The target was peptide deformylase from Pediococcus pentosaceus.

Target sequence: MIKMNDITRDGNPVLRKRAEKLTFPLDPKYLKVADEMMEYLKNSQDPAIAEKYHLRAGVGLAAPQIGLSIQMASVLVPGPDNTIDLEETLVNPVIVSQSVQIAALEEGEGCLSVDKDVPGYVPRHDRITVRYQTLDGEEKTIKLRDYPAIVCQHEIDHLKGTLFYDHINKENPLDIEDNAILIG

Starting nanobody, numbered sequentially along the chain: EVQLVESGGGVVQPGGSLRLSCAASGFTISTSRMYWYRQAAGIERELIAAIDRYGDTSYVDSVKGRFTISRDNSENTMYLQMNSLRAEDTGLYYCATLRYYIPSGPRDYWGQGTLVTVSS

A model of the two together, with the target as the first chain:
């Protein structure tokens, strides 16, 4: 079970490396890692379990955040009325298409690996198409927009050694394109 | 802090009208998904109307043609115009919004509700 002490914190070099592409069939240890990453997200979103183990709630987790420099990220995005908008573990993900239209969360972003709040808008693409492999090596493509697209861009950035605050305008943190969509 | 405050509820006879207000603070309603829910005694909350950031609206079948959701961006206030009220419309009416965060995910915010009673 992944706990908060297993989460790599900002300052650790693994968060700044370009993660290694995985080959198939996956080593069984990586299948176990994938299961544990998704388990963390599910546990962190269950109020009883998160309180018991003092977990920060998360909608995404990338392998570098647990100390592994591999191209694997899990996302679990809840939707309205107890639905799930997105549940995937992405192996070797690539953004193959992205909108000109920019979006950002109105509340800014945080990260399980960053203990301090870093205020400011994080400009993202409003729509993306992601190509990735499943755990059995099947190639898939998904089209995403708005919040799920922002979550996936956040997690895929970890695989490139990029943290959310790298995108914030350092001189004027609330500066963003005039036509950007702010998602509240 | 995000707050929603409903007002405009009251007692009305069948066939009457009421206009509910939802005053929002701590965020901008014009870029948000906004909802009206109602809760009759002994029943779970029911989504009855929604308006998205583009101004597109949706309604549950039981209120279509009778209820109209709208908003005034300059007042940061959402409305529900309720016409041709029926006894079955009696209940506690809530406004709600969903806000998005990373890493923690979406979070629901609710007002405290305003009571609508339709009785002869």
């Amino acid at each position: 079970m992944i706990k908060m002490n297993d989460i790599t914190r900002d300052g650790n070099p693994v968060l700044r490396k370009r993660a290694e592409k995985l080959t198939f069939p996956l080593d069984p240890k990586y299948l176990k890692v994938a299961d544990e990453m998704m388990e963390y997200l599910k546990n962190s979103q269950d109020p009883a379990i998160a309180e018991k183990y003092h977990l920060r709630a998360g909608v995404g987790l990338a392998a570098p955040q647990i100390g592994l420099s591999i191209q694997m990220a899990s996302v679990l995005v809840p939707g309205p009325d107890n639905t799930i908008d997105l549940e995937e573990t992405l192996v070797n993900p690539v953004i193959v298409s992205q909108s000109v239209q920019i979006a950002a969360l109105e509340e800014g972003e945080g990260c399980l690996s960053v203990d301090k709040d870093v205020p400011g808008y994080v400009p993202r693409h409003d729509r993306i198409t992601v190509r990735y492999q499943t755990l059995d090596g099947e190639e898939k493509t998904i089209k995403l927009r708005d919040y799920p697209a922002i979550v996936c861009q956040h997690e895929i950035d970890h695989l490139k050694g990029t943290l959310f605050y790298d995108h914030i305008n350092k001189e004027n943190p609330l500066d963003i394109e005039d036509n950007a969509i702010l998602i509240g | 802090e995000v707050q929603l405050v409903e007002s405009g509820g009251g007692v009305v006879q069948p066939g009457g009208s009421l206009r509910l207000s939802c005053a929002a603070s701590g965020f901008t309603i014009s870029t948000s998904r906004m909802y009206w829910y109602r809760q009759a005694a002994g029943i779970e909350r029911e989504l009855i109307a929604a308006i998205d950031r583009y101004g597109d609206t949706s309604y549950v079948d039981s209120v279509k043609g009778r209820f109209t959701i709208s908003r005034d961006n300059s007042e940061n206030t959402m409305y529900l115009q309720m016409n041709s009220l029926r006894a079955e419309d009696t209940g506690l009416y809530y406004c709600a919004t969903l806000r998005y965060y990373i890493p923690s995910g979406p979070r629901d915010y609710w007002g405290q509700g305003t009571l609508v009673t339709v009785s002869s």

All structures and binding effects described here came from computation rather than measurement.

## Design 1: I29F/P103L/D108F

In the binder's CDR3 loop, P103 lay against target G110, C111 and L112 and shared a backbone hydrogen bond with target V59. Binder I29 (CDR1) and D108 (CDR3) had no steady partners. The triple substitution ranked far lower than the start.

L103 bonded to target G58 instead, and F108 reached target P80. Binder I102 lost its backbone bond to target G110 and some packing, suggesting that leucine disturbed its neighbor, though no substitution could be blamed alone.

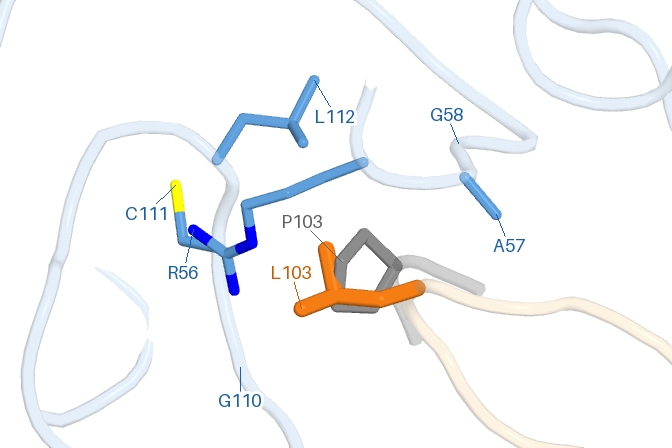
P103L near target G58, G110, C111 and L112, with the old side chain gray, the new one orange and target residues blue. The close-ups each come from a single predicted structure, whose polar contacts are dashed; only those that persist from model to model count as bonds in the text.

## Design 2: D108F

Tried alone, replacing the unengaged binder D108 with phenylalanine was predicted to destabilize the complex. The ring rested on target P80 and polar contacts appeared elsewhere, so the contacts did not explain the decline.

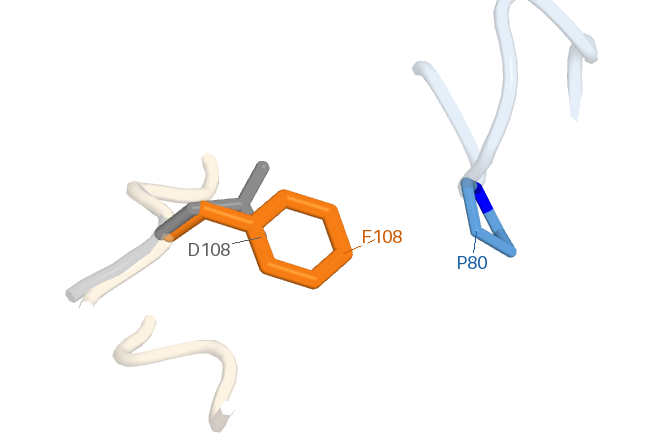
D108F beside target P80.

## Design 3: I29F/I102L/G105P

Two CDR3 substitutions accompanied I29F. Binder I102 occupied a largely hydrophobic pocket formed by target L105, E109, Y147, I150, V151 and H154, while binder G105 grazed target V59 and Y147. The ranking hardly moved, and the start remained the working design.

L102 touched less of the pocket, whereas P105 gained target Q45, A57, V59 and P78. Losses and gains may have canceled.

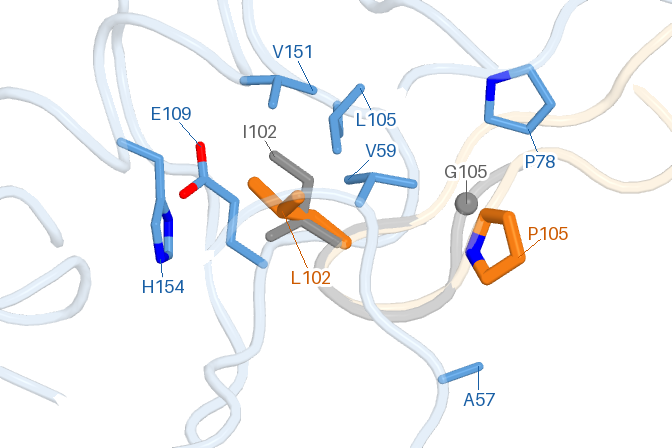
I102L/G105P among target A57, V59, P78, L105 and H154.

## Design 4: R53S/P103L

Binder R53, in CDR2, formed a salt bridge with target D146, and P103 held the backbone of target V59. Replacing both was predicted to destabilize the complex severely.

The binder could not be placed reliably, leaving no contacts to interpret. As in design 1, however, L103 had been put next to I102, a possibly crowded pairing.

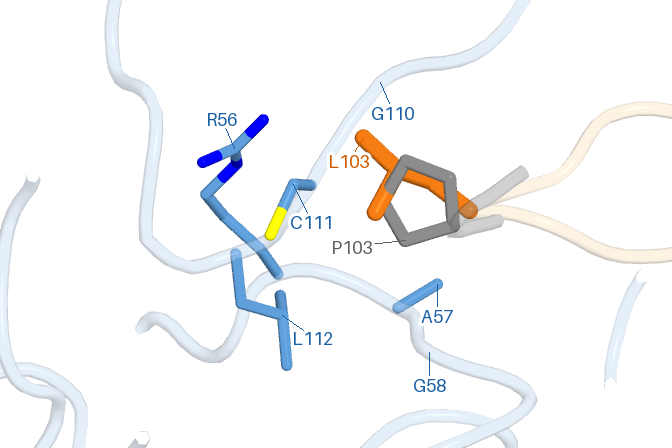
P103L with target G58, G110, C111 and L112.

## Design 5: Y54E

The CDR2 tyrosine only brushed target R145 and I181. With glutamate there, the binder ranked slightly higher and became the working design.

E54 found no lasting partner. A negative charge may have suited the neighborhood of target R145, now close to the binder's positive R53, but the contacts offered no firm explanation.

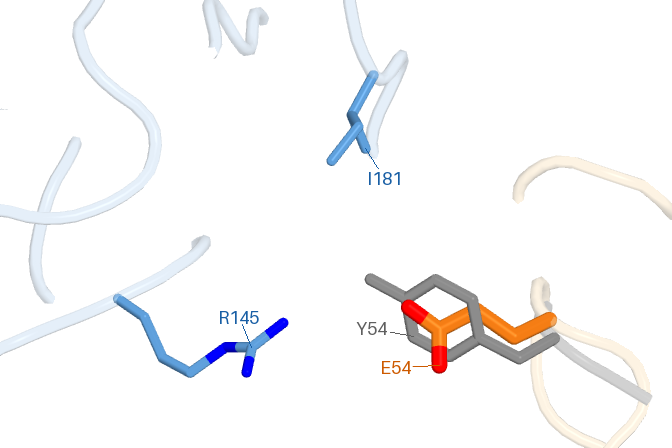
Y54E near target R145 and I181.

## Design 6: I102G/P103L

Binder I102 still filled the pocket around target L105, V151 and H154, with P103 alongside on target G110, C111 and L112. Changing them to glycine and leucine was predicted to stabilize the complex, and both substitutions were carried forward.

The binder shifted, and L103 took over the pocket, contacting target V59, L105, E109, Y147 and H154 while keeping the backbone bond to V59. The G102 backbone bonded to target Y147. Since leucine had fared badly beside isoleucine, glycine probably supplied the room or flexibility it needed.

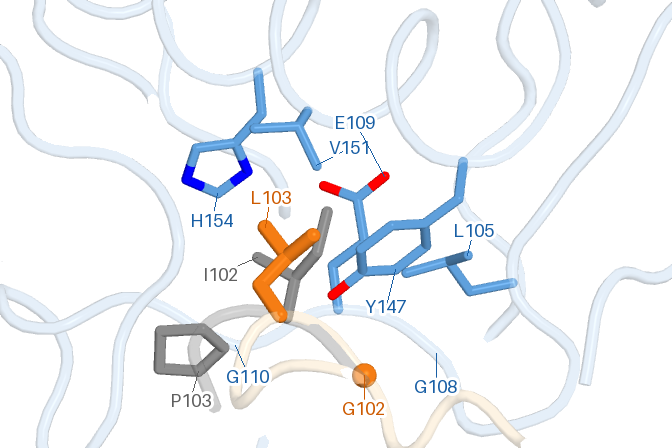
I102G/P103L among target L105, E109, Y147, V151 and H154.

## Design 7: R53S/E54Y

Binder R53 now formed salt bridges with target D126 and D146, while E54 paired with target R145 but sat near the like-charged D126. Introducing serine and restoring tyrosine left the ranking essentially level, so neither was kept.

S53 barely reached D146, but Y54 hydrogen-bonded to D126 and leaned on R145. Those contacts, with less charge repulsion, may have offset the missing salt bridges.

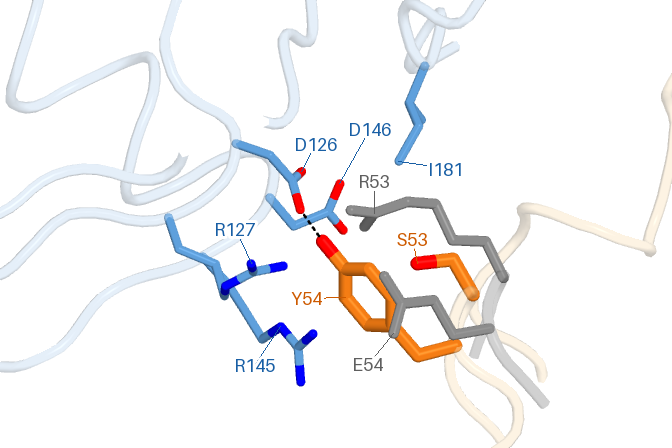
R53S/E54Y facing target D126, R145 and D146.

## Design 8: L98Y

In CDR3, L98 rested against target G79 and P80. Tyrosine at this position ranked far lower than the working design.

Y98 retained both contacts and added a hydrogen bond to the G79 backbone. Elsewhere, binder R99 lost its bond to target G184, Y100 left target I183, and L103 left target L105. The larger ring likely displaced the loop, costing more than the new bond returned.

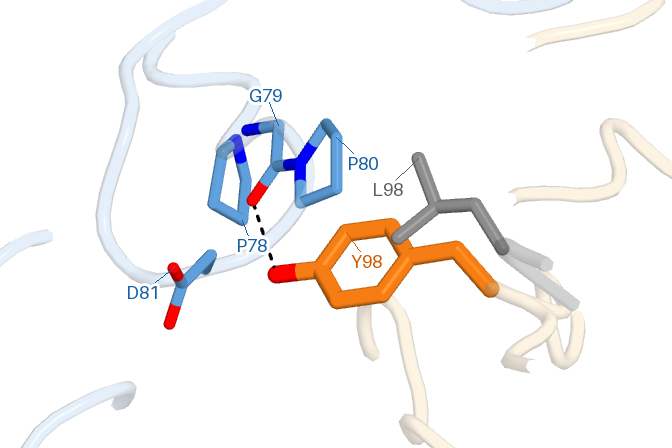
L98Y beside target G79 and P80.

## Design 9: R53K/Y101K

Lysines replaced binder R53, which bridged target D126 and D146, and the CDR3 residue Y101, which lay against target E107. The prediction was a destabilized complex.

K53 preserved both salt bridges, but K101 scarcely touched E107 despite its opposite charge. Lost aromatic packing was a plausible cause, although binder D52 and E54 also came close to the acidic target D146, and neither substitution was tested alone.

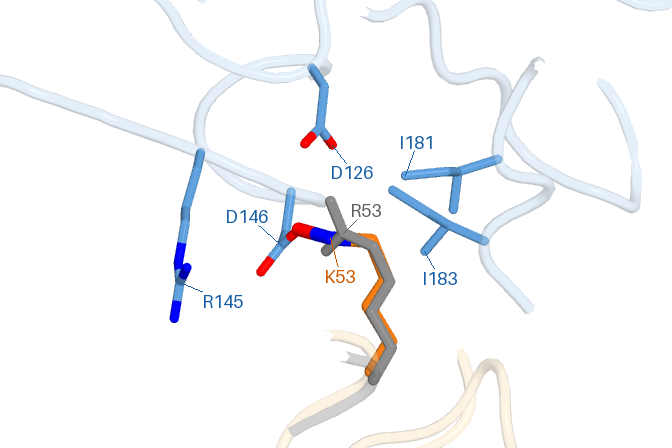
R53K near target D126, D146, I181 and I183.

## Design 10: L103H

Binder L103 sat among target V59, L105, E109, Y147 and H154. Histidine in its place ranked lower, so leucine stayed.

H103 kept the backbone bond to V59 and gained a hydrogen bond to target E155, but gave up L105, E109 and Y147. Nonpolar packing appeared to be worth more in this pocket than an added polar bond.

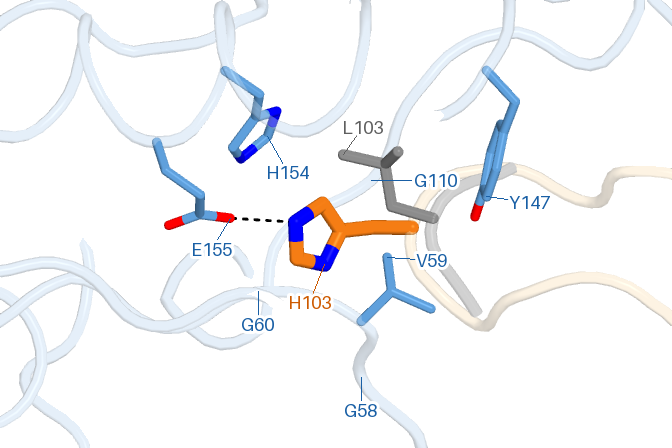
L103H among target V59, Y147, H154 and E155.

## Design 11: R53S/E54Y/G105R

The CDR2 pair from design 7 returned, again replacing residues salt-bridged to target D126, D146 and R145. This time binder G105, whose backbone bonded to target Y147, also became arginine. The combination was predicted to stabilize the complex slightly and became the working design.

R105 lay against target Q45, S53 hydrogen-bonded to D146, and Y54 spread across target D126, R145, D146 and I181. Only G105R distinguished this from design 7, so arginine probably supplied the small gain, at least in this setting.

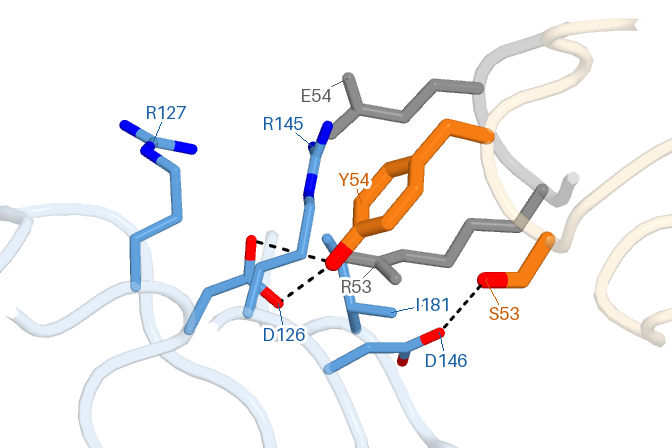
R53S/E54Y with target D126, R145, D146 and I181.

## Design 12: T31V/S53H/R105H

Binder T31, in CDR1, skimmed target L182, while S53 bonded to target D146 and R105 touched target Q45. Substituting all three made no appreciable difference to the ranking, and the working design stood.

V31 met target I181, H53 bonded to target D126 and D146, and H105 added target P78. Binder L103, however, lost its backbone bond to target V59 and its contact with V151, perhaps erasing those gains.

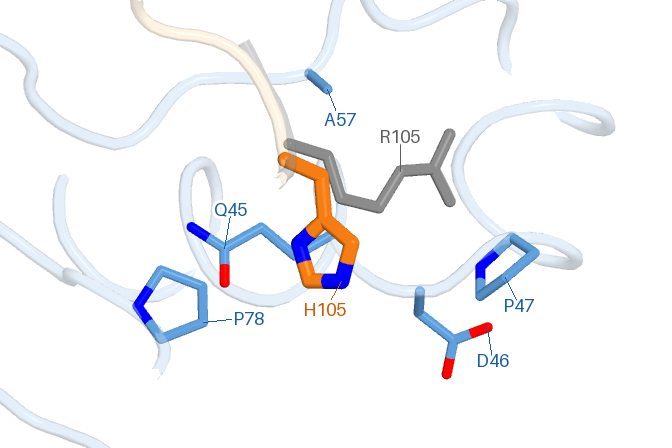
R105H near target Q45 and P78.

## Design 13: I29F

Binder I29 still had no consistent contact with the target. Phenylalanine alone ranked about the same and was not adopted. F29 was equally unengaged, which likely explained the tolerance despite some rearranged contacts elsewhere.

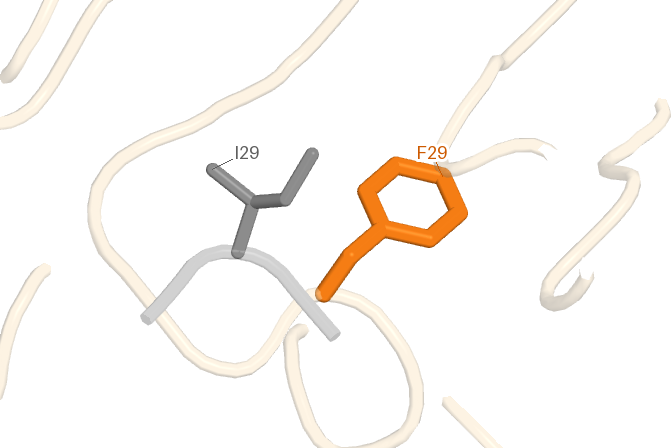
I29F, with no target residue close enough to draw.

## Design 14: I29F/D108F

Phenylalanines replaced both the unengaged I29 and binder D108, which by now touched target P80 and bonded to the backbone of target D81. Predicted stability was roughly unchanged, and the pair was not kept.

F108 covered P80 and D81. Hydrogen bonds appeared elsewhere, possibly balancing the lost salt bridge between binder R33 and target D85. Given design 2, the cost of D108F seemed to depend on its surroundings.

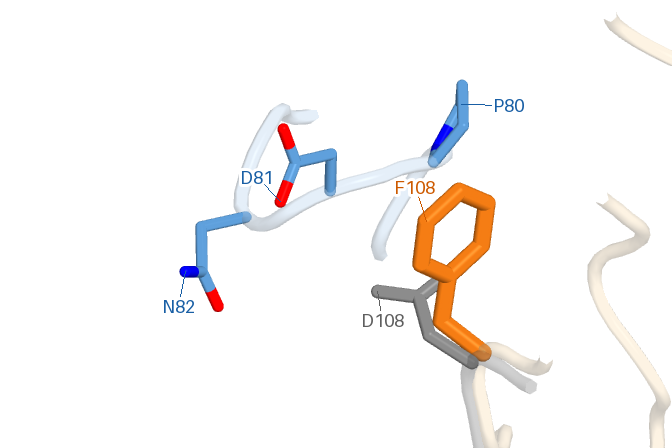
D108F beside target P80, D81 and N82.

## What the predictions favored

Design 11 was the best overall and ranked far higher than the start. It carried R53S/I102G/P103L/G105R, with position 54 back at its original tyrosine.

Final sequence: EVQLVESGGGVVQPGGSLRLSCAASGFTISTSRMYWYRQAAGIERELIAAIDSYGDTSYVDSVKGRFTISRDNSENTMYLQMNSLRAEDTGLYYCATLRYYGLSRPRDYWGQGTLVTVSS

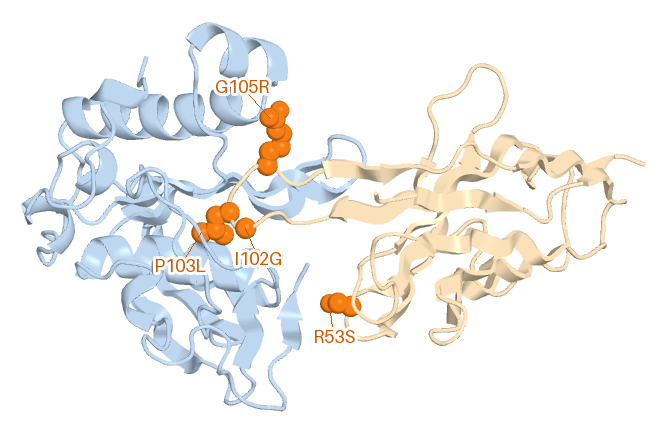
The final complex, with the target pale blue, the binder pale orange and side chains that differ from the start as orange spheres.

The predictions chiefly favored one aliphatic CDR3 side chain in the pocket lined by target L105, Y147, V151 and H154, supported by a backbone bond to target V59. Leucine at binder position 103, preceded by glycine, served best. Around it, binder L98 touched target G79, R99 paired with target E106, and Y100 lay against target Y147 and I183. Arginine at binder position 105 appeared to add a little.

Outside CDR3, a small polar residue at binder position 53 and tyrosine at 54 suited the charged patch of target D126, R145 and D146, though arginine and glutamate did about as well. Binder R33, Y35 and the framework residues Y37, R45 and W110 extended the modelled interface over target P80, D81 and D85, but were never varied.

The predictions disfavored L103 beside I102, histidine at 103, a bulky tyrosine at 98, and the paired lysines at 53 and 101. Phenylalanine at 29 or 108 brought no benefit. Extra contacts at the edges generally did not pay when CDR3 lost part of its hold on the pocket.